# Fitting a minibinder to the strands and loops of an AbiEii toxin

The surface in question is a patchwork of strands and loops, where aromatic and aliphatic side chains lie among charged ones. It belongs to a nucleotidyl transferase AbiEii toxin from a type IV toxin-antitoxin system of Thermaceae, and the binder covering it has 75 residues.

Target sequence: MILLPDKITAALRVLLHTLDQGVEWAISGSLALALYGLPVVPKDIDLQTDRSGADALSRLLQAYQVYPPGLHLGVRLMRSYLAQYRIEGVVVEVMGDLEYQSVDGSWHRAPDFKLQRRTQEYLGISVPVISLEYLHEFYLQLQRPARVALIEAKLQDQQASGGGSNPQ

Starting binder: DELELARRVIAEGIREYQRRAGGSRAPPLERDPDSDLTPAEFMDSPEFARRMFAYLEANGVDVPAIRERVERRLQ

Modelled complex:
Amino acid sequence: MILLPDKITAALRVLLHTLDQGVEWAISGSLALALYGLPVVPKDIDLQTDRSGADALSRLLQAYQVYPPGLHLGVRLMRSYLAQYRIEGVVVEVMGDLEYQSVDGSWHRAPDFKLQRRTQEYLGISVPVISLEYLHEFYLQLQRPARVALIEAKLQDQQASGGGSNPQ
Amino acid sequence: DELELARRVIAEGIREYQRRAGGSRAPPLERDPDSDLTPAEFMDSPEFARRMFAYLEANGVDVPAIRERVERRLQ
């Protein structure tokens, strides 16, 4: 079992207590990798959602808000309807309507996150998490080969074990 | 401090832009592709603030006016 940093666990508990079942979202990024048992130490929390989810989360998390949603902010090769929060000293980024840039410069939507939502258990708490297949594409698009290699190894290990469970 | 001032000015600028534009899609802000910064670390950088101010001004937001209001509130 990989133990998360105390601040990350505290922020995750606030998120789970504050957000209800009516808003669809999923943990993404390095925290998602850690919840799948990969050897990554998250420094922040990334949430995947859509535009309506980002707006709903903005209302629910207003007390923690650093940047409201309202701009599509990009880093190299991706952009999203992005909001930023600070919870228990942890940066939490909510990515609505994630898009990747194609080789020809045009933009296309990431896979539908609703179809890619999974559940992971952490210390007896059910956490909505994006699929490893989604994360594989995410880090391929971000050109993060070390992360891609970790995910590929995990997926192959799951295939050999008949779909494997979370690390013990 | 200057980071906290920048954050508040940017946040207020986004709210003003959103009210006027109705949530129109903005061009992406790119970071240095050779940078090791995470997206969160980039958003705390002086480069991000400078580029966000320029972006907001190019889209009709009066950033200097917002900055003066925020500075008064922080005093």

At the start, the binder's first three helices rest on the target, largely around its Tyr67, Pro68 and Leu71. Each trial mutates the template, meaning the best design so far, and is compared with it. All structures and outcomes here come from computer modelling, not from experiments.

## Trial 1: A26Y/P27I/S35D

What do larger side chains in the binder's strand and an acidic loop residue do?

Prediction: The set is computed to be favorable and becomes the template. Ala26 and Pro27 only grazed the target. Now Tyr26 packs against target Arg51, His72 and Tyr81 and hydrogen-bonds to Asp97, while Ile27 pairs its backbone with target Gly70 and His72. Proline lacks an amide hydrogen, so replacing it plausibly helps strand pairing. Asp35 makes no steady contact. The binder also shifts, trading some first-helix contacts for packing by Phe42 and Phe48.

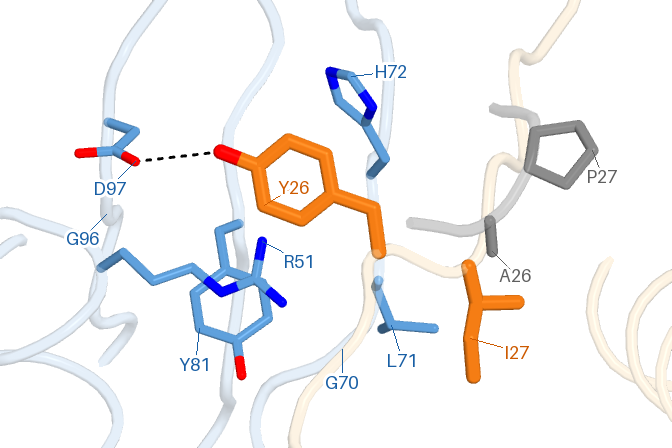
A26Y and P27I near target Arg51, His72 and Asp97, with old side chains gray, new ones orange and target residues blue. Throughout, dashed lines are the polar contacts of just the one model drawn; the text counts only contacts that most of the models share.

## Trial 2: R7V/R15H/L29Y

Can the first helix trade arginines away while the strand gains a ring?

Prediction: This is computed to be strongly unfavorable. Val7 hardly reaches target Val66 and Tyr67, where Arg7 packed, and His15 loses the hydrogen bond to target Gln65. Tyr29 adds hydrogen bonds to target Gln84 and Glu93, but the binder shifts and its Phe42, Phe48 and Met52 lose packing on the target's leucines, which may outweigh the gain.

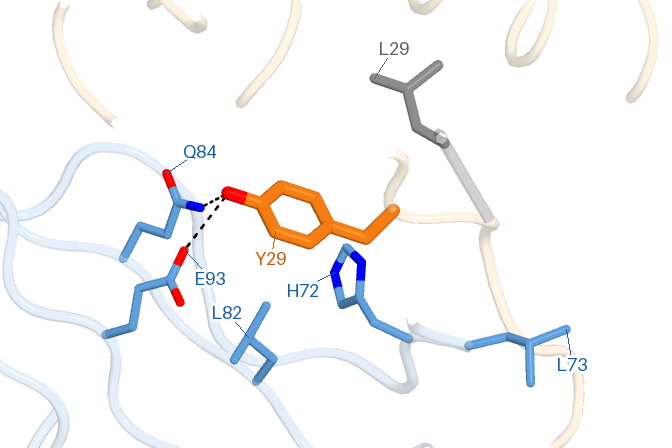
L29Y beside target Leu73, Gln84 and Glu93.

## Trial 3: R15H/S24G/E30R

How do a helix histidine and changes on both sides of the strand fare?

Prediction: The result is computed to be unfavorable. His15 again loses target Gln65, and Gly24 gives up the serine's hydrogen bonds to target Arg51, Asp55 and Tyr81. Position 30 stays peripheral, so the lost polar contacts are a likely cost.

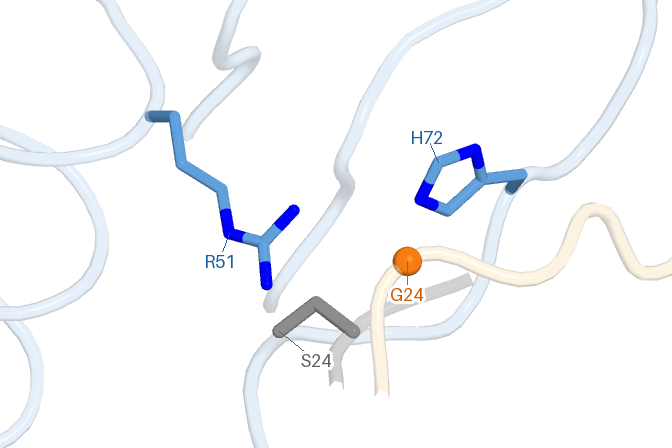
S24G near target Arg51 and His72.

## Trial 4: P28Y/A40R/M43Y

Is there room for more bulk in the strand and second helix?

Prediction: The combination is computed to be unfavorable. Tyr28 gains packing on target His72, but Arg40 puts a positive charge near target Arg86 and loses a backbone hydrogen bond to Glu93. Tyr43 trades target Leu73 for Leu71 and drops a backbone bond to Tyr67. Charge repulsion may contribute.

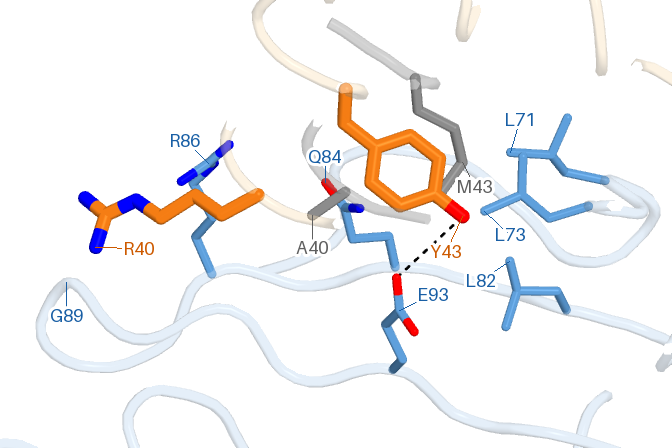
M43Y and A40R near target Leu82, Arg86 and Glu93.

## Trial 5: I14M/Y26W/F42L

What comes of swapping hydrophobic residues for related ones?

Prediction: These swaps are computed to be unfavorable. Met14 and Leu42 keep their predecessors' partners. Trp26 picks up target Ser80 but loses Arg51 and the Asp97 hydrogen bond, perhaps because it lacks tyrosine's hydroxyl.

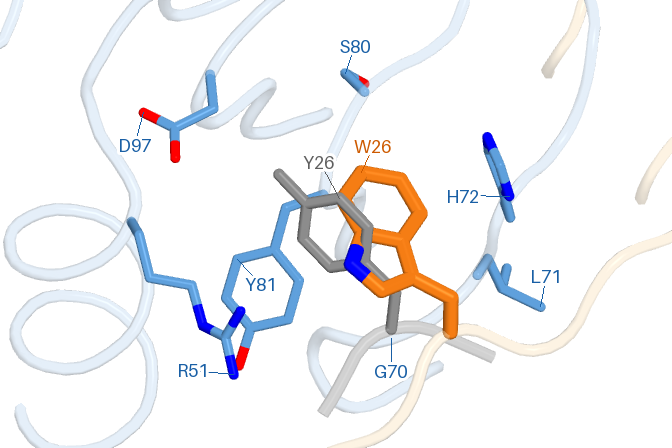
Y26W among target Arg51, His72, Ser80 and Asp97.

## Trial 6: R7V/R25E/I27H

What happens with a shorter residue 7, a reversed loop charge and histidine in the strand?

Prediction: The effect is computed to be highly unfavorable, with no reliable placement of the binder. In the template, Arg7 packs on target Val66 and Tyr67, Arg25 is marginal, and Ile27 pairs with the target backbone. Histidine favors strands less than isoleucine does, which could matter.

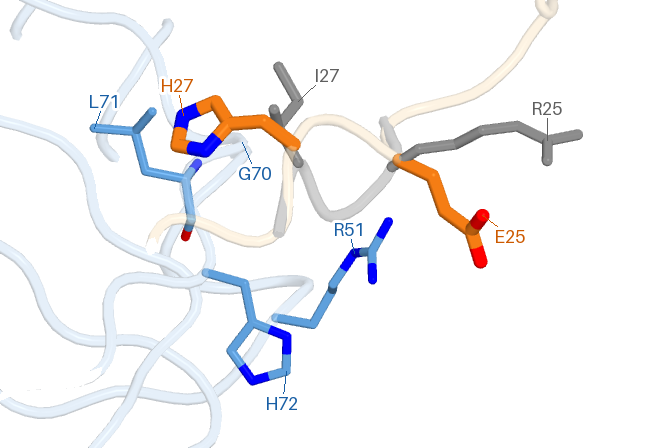
I27H and R25E near target Arg51, Gly70 and His72.

## Trial 7: I27Y/P28A/P33W

Can aromatic residues serve in the strand and the following loop?

Prediction: This variant is computed to be markedly unfavorable. Tyr27 loses the backbone pairing with target Gly70 and His72, Ala28 only brushes the target, and Trp33 finds no steady partner. Binder Met52 also leaves target Leu71. The unpaired strand is a plausible cause.

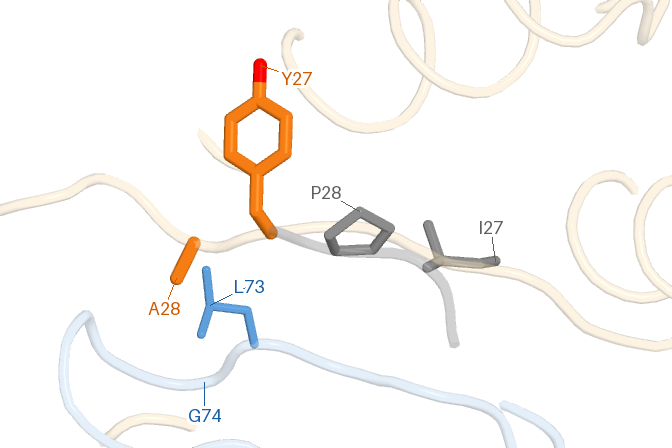
I27Y and P28A near target Leu73 and Gly74.

## Trial 8: R7F/E30R/F48M

What if the first helix gains a ring, the third loses one, and a loop charge flips?

Prediction: The exchange is computed to be very unfavorable, and the binding mode becomes uncertain. Arg7 and Phe48 both packed on target Tyr67, whereas Glu30 was peripheral. Altering both may disturb the fit around that ring.

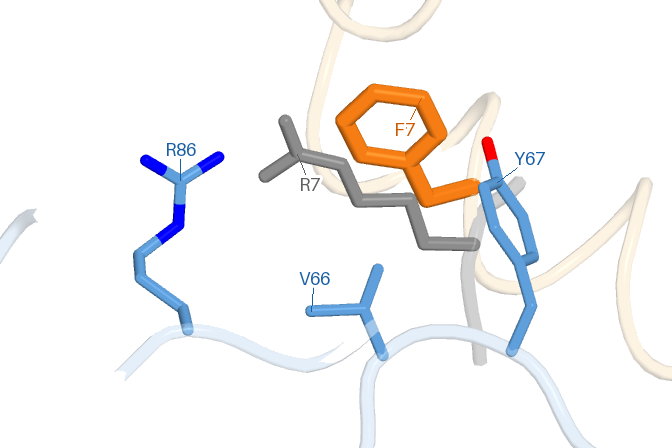
R7F beside target Val66, Tyr67 and Arg86.

## Trial 9: R7Y/P33Q/A40I

How are tyrosine and isoleucine received in the helices, with glutamine in a loop?

Prediction: Together they are computed to be strongly unfavorable, leaving no dependable pose. Pro33 scarcely met the target, but Ala40 sat against target Val91, where isoleucine may be too bulky. Removing Arg7's positive charge near target Arg86 does not rescue the set.

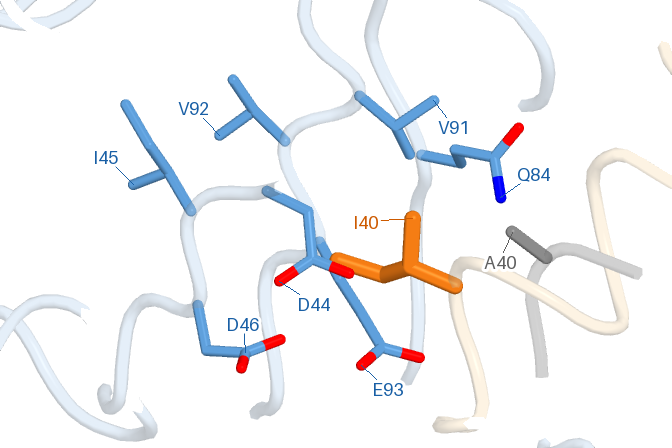
A40I near target Asp44, Val91 and Glu93.

## Trial 10: I14H/Y26F/I27V

What follows from a more polar residue 14 and a trimmed strand?

Prediction: The outcome is computed to be sharply unfavorable, with the binder's position unresolved. Ile14 packed on target Tyr67, Pro68 and Leu71, a greasy setting that probably suits histidine poorly. Phe26 lacks the hydroxyl to bond with target Asp97, and Val27 shortens a residue that packed on target Gly70.

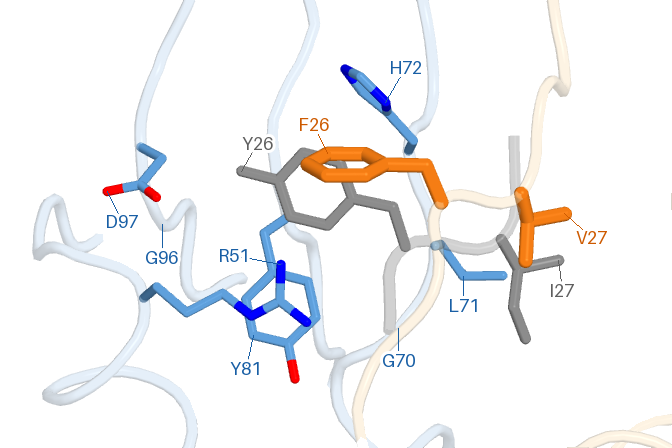
Y26F and I27V near target Gly70, His72 and Asp97.

## Trial 11: Y26A/T38S/E68A

What does restoring alanine at 26 do, alongside mutations away from the interface?

Prediction: It is computed to be unfavorable. Ala26 keeps target His72 but loses Arg51, Tyr81 and Asp97. Binder positions 38 and 68 make no steady contact before or after, so the missing tyrosine is the likeliest explanation.

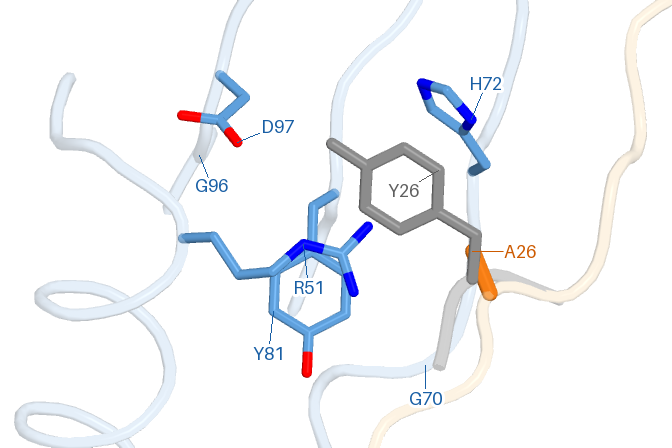
Y26A facing target Arg51, His72, Tyr81 and Asp97.

## Trial 12: Q18R/S24P/P28Q

What if the first helix gains an arginine, the loop gains a proline and the strand loses one?

Prediction: This set is computed to be favorable and is carried forward as the template. Arg18 keeps the glutamine's bond to the backbone of target Pro69, adding a salt bridge to Asp55 and a hydrogen bond to Tyr81, former partners of Ser24. Pro24 makes no steady contact. Where Pro28 was marginal, Gln28 packs on target Gly74 and Trp107 and bonds to the backbone of Arg76.

The binder shifts, and Ile27 now pairs with target His72 and Gly74 and packs on Leu71 and Leu73, while binder Phe42, Phe48 and Met52 lose earlier leucine contacts. Both the salt bridge and the new pairing may help.

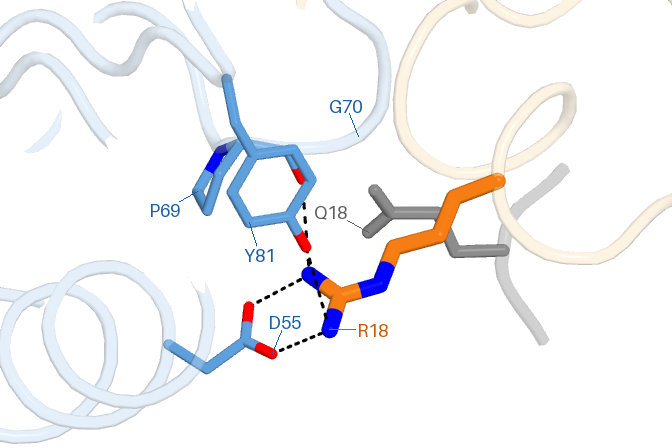
Q18R with target Asp55, Pro69, Gly70 and Tyr81.

## Trial 13: I10T/A11E/M52F

Can the first helix turn more polar while the third gains a ring?

Prediction: The change is computed to be heavily unfavorable, and no trustworthy pose emerges. Ile10 packed on target Tyr67, with Ala11 at the edge of the same patch, so a hydroxyl and a charge there may be costly. Met52 only grazed target Leu73.

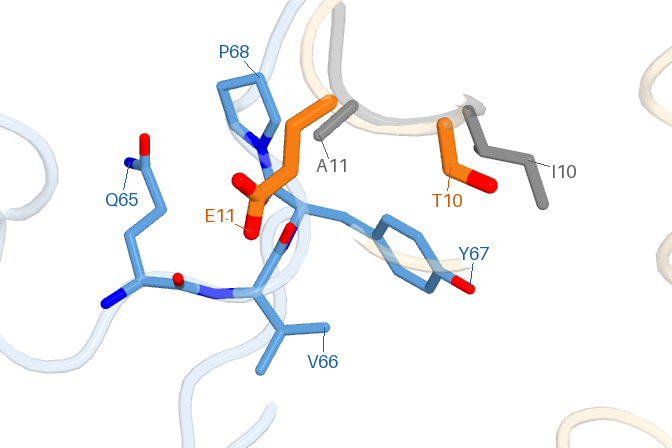
A11E and I10T near target Val66, Tyr67 and Pro68.

## Trial 14: I10V/I27L/L29F

How much does hydrophobic shape matter?

Prediction: These mutations are computed to be unfavorable. Val10 still meets target Tyr67 and the strand's backbone bonds survive, but Leu27 loses target Leu71 and Phe29 loses Leu73. Binder Arg7 also slips off target Val66. Backbone pairing apparently needs matching side chains too.

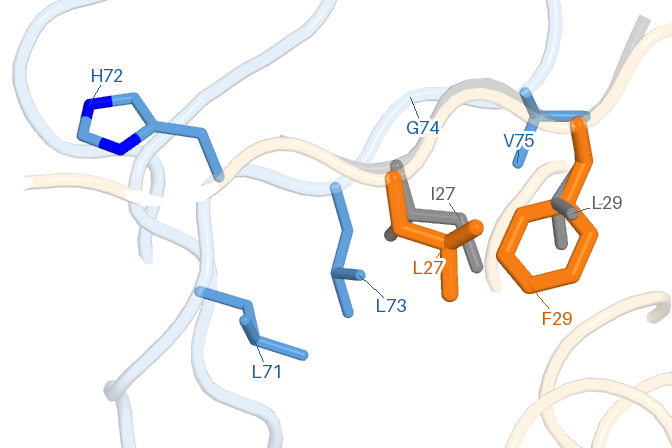
I27L and L29F along target Leu71 to Val75.

## Trial 15: R7A/R31G/A40I

What happens when arginines shrink and a helix alanine grows?

Prediction: The variant is computed to be strongly unfavorable. Ala7 keeps target Tyr67 but loses Val66, and Gly31 gives up target Val75. Ile40 adds packing on target Asp44 and Glu93, placing a greasy group against acids, while the binder's own Asp44 loses its salt bridge to target Arg86.

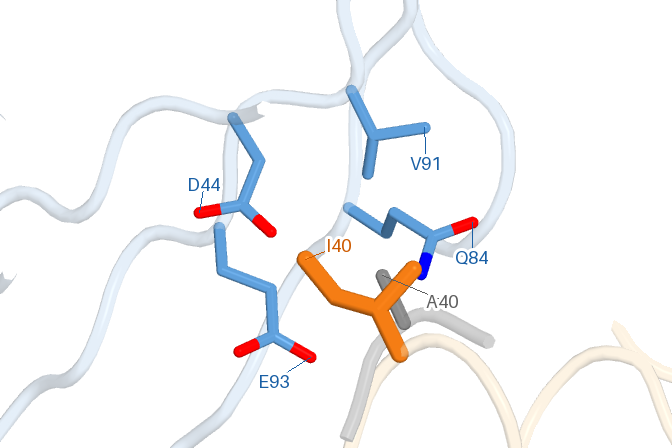
A40I among target Asp44, Gln84, Val91 and Glu93.

## Trial 16: Y26F/R31E/D44E

How do a lost hydroxyl, a reversed charge and a longer acid add up?

Prediction: The sum is computed to be unfavorable. Phe26 packs on target His72 and Arg79 as tyrosine did, and Glu44 keeps the bridge to target Arg86. Glu31 loses target Val75, though binder Glu30 and Pro39 pick it up. Binder Arg7 and Phe48 also shed some packing. The contacts point to no clear cause.

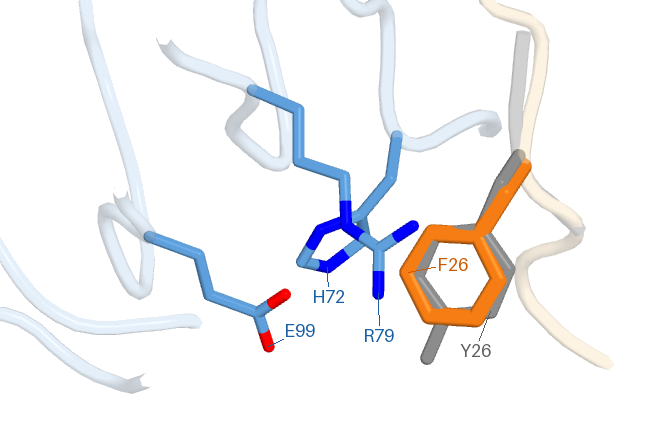
Y26F near target His72, Arg79 and Glu99.

## Trial 17: I14K/P33L/F48N

Can polar residues stand in for hydrophobic ones in the helices, with leucine in a loop?

Prediction: This is computed to be severely unfavorable, without a well-defined complex. Ile14 covered target Pro68, and Phe48 covered target Tyr67 and Leu73, surfaces that lysine and asparagine probably suit poorly. Pro33 was peripheral.

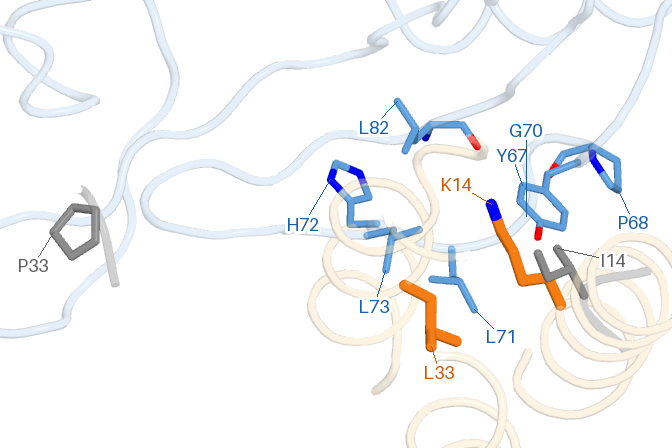
I14K and P33L, shown with target Tyr67, Pro68 and Leu73.

## Trial 18: I27K/D44P/F48L

What do lysine in the strand and proline and leucine in the helices bring?

Prediction: They are computed to be deeply unfavorable, and the binder cannot be placed with confidence. Lys27 puts a charge where isoleucine met target Leu71 and Leu73. Pro44 removes the acid that paired with target Arg86 and may distort the helix, while Leu48 replaces the ring that lay against target Tyr67.

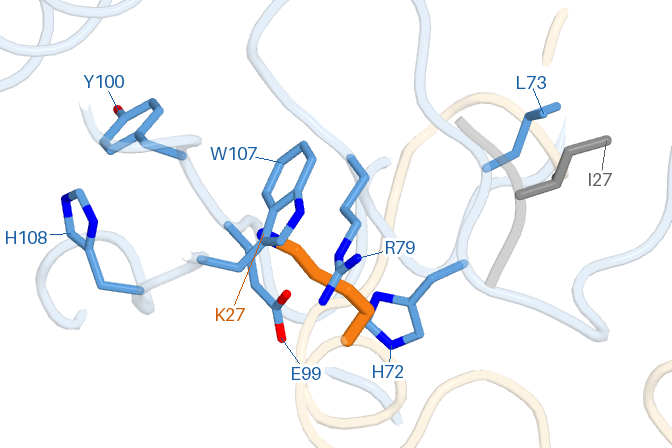
I27K near target His72, Leu73 and Arg79.

## What this target wants

The best design comes from trial 12 and carries Q18R/S24P/A26Y/P27I/P28Q/S35D. It is computed to be far more favorable than the start, with a confidently modelled interface.

Final binder: DELELARRVIAEGIREYRRRAGGPRYIQLERDPDDDLTPAEFMDSPEFARRMFAYLEANGVDVPAIRERVERRLQ

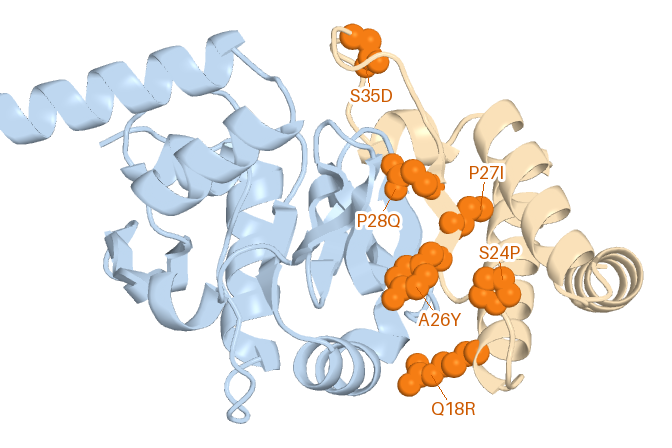
The final complex, with the target pale blue, the binder pale orange and side chains that differ from the start as orange spheres.

Because mutations always came in groups, preferences at single positions are inferences. The predictions favor a binder strand paired with the backbone of target His72 and Gly74, carrying tyrosine at 26, isoleucine at 27, glutamine at 28 and leucine at 29. Around it, they favor hydrophobic Ile10, Ile14, Met43 and Phe48 covering the target's Tyr67, Pro68, Leu73 and Leu82, and a small Ala40 against target Val91.

At the rim, the favored design pairs binder Arg18 with target Asp55, Asp35 with Arg76, Glu41 with Lys43 and Asp44 with Arg86. Binder Arg15 bonds to target Gln65, while binder Arg7 and Arg31 contribute packing. Every set that replaced Arg7 fared much worse, despite its proximity to target Arg86.

The predictions argue against polar residues at binder positions 10, 14 and 48, bulk or positive charge at 40, and replacing Tyr26 or Ile27, even with close relatives.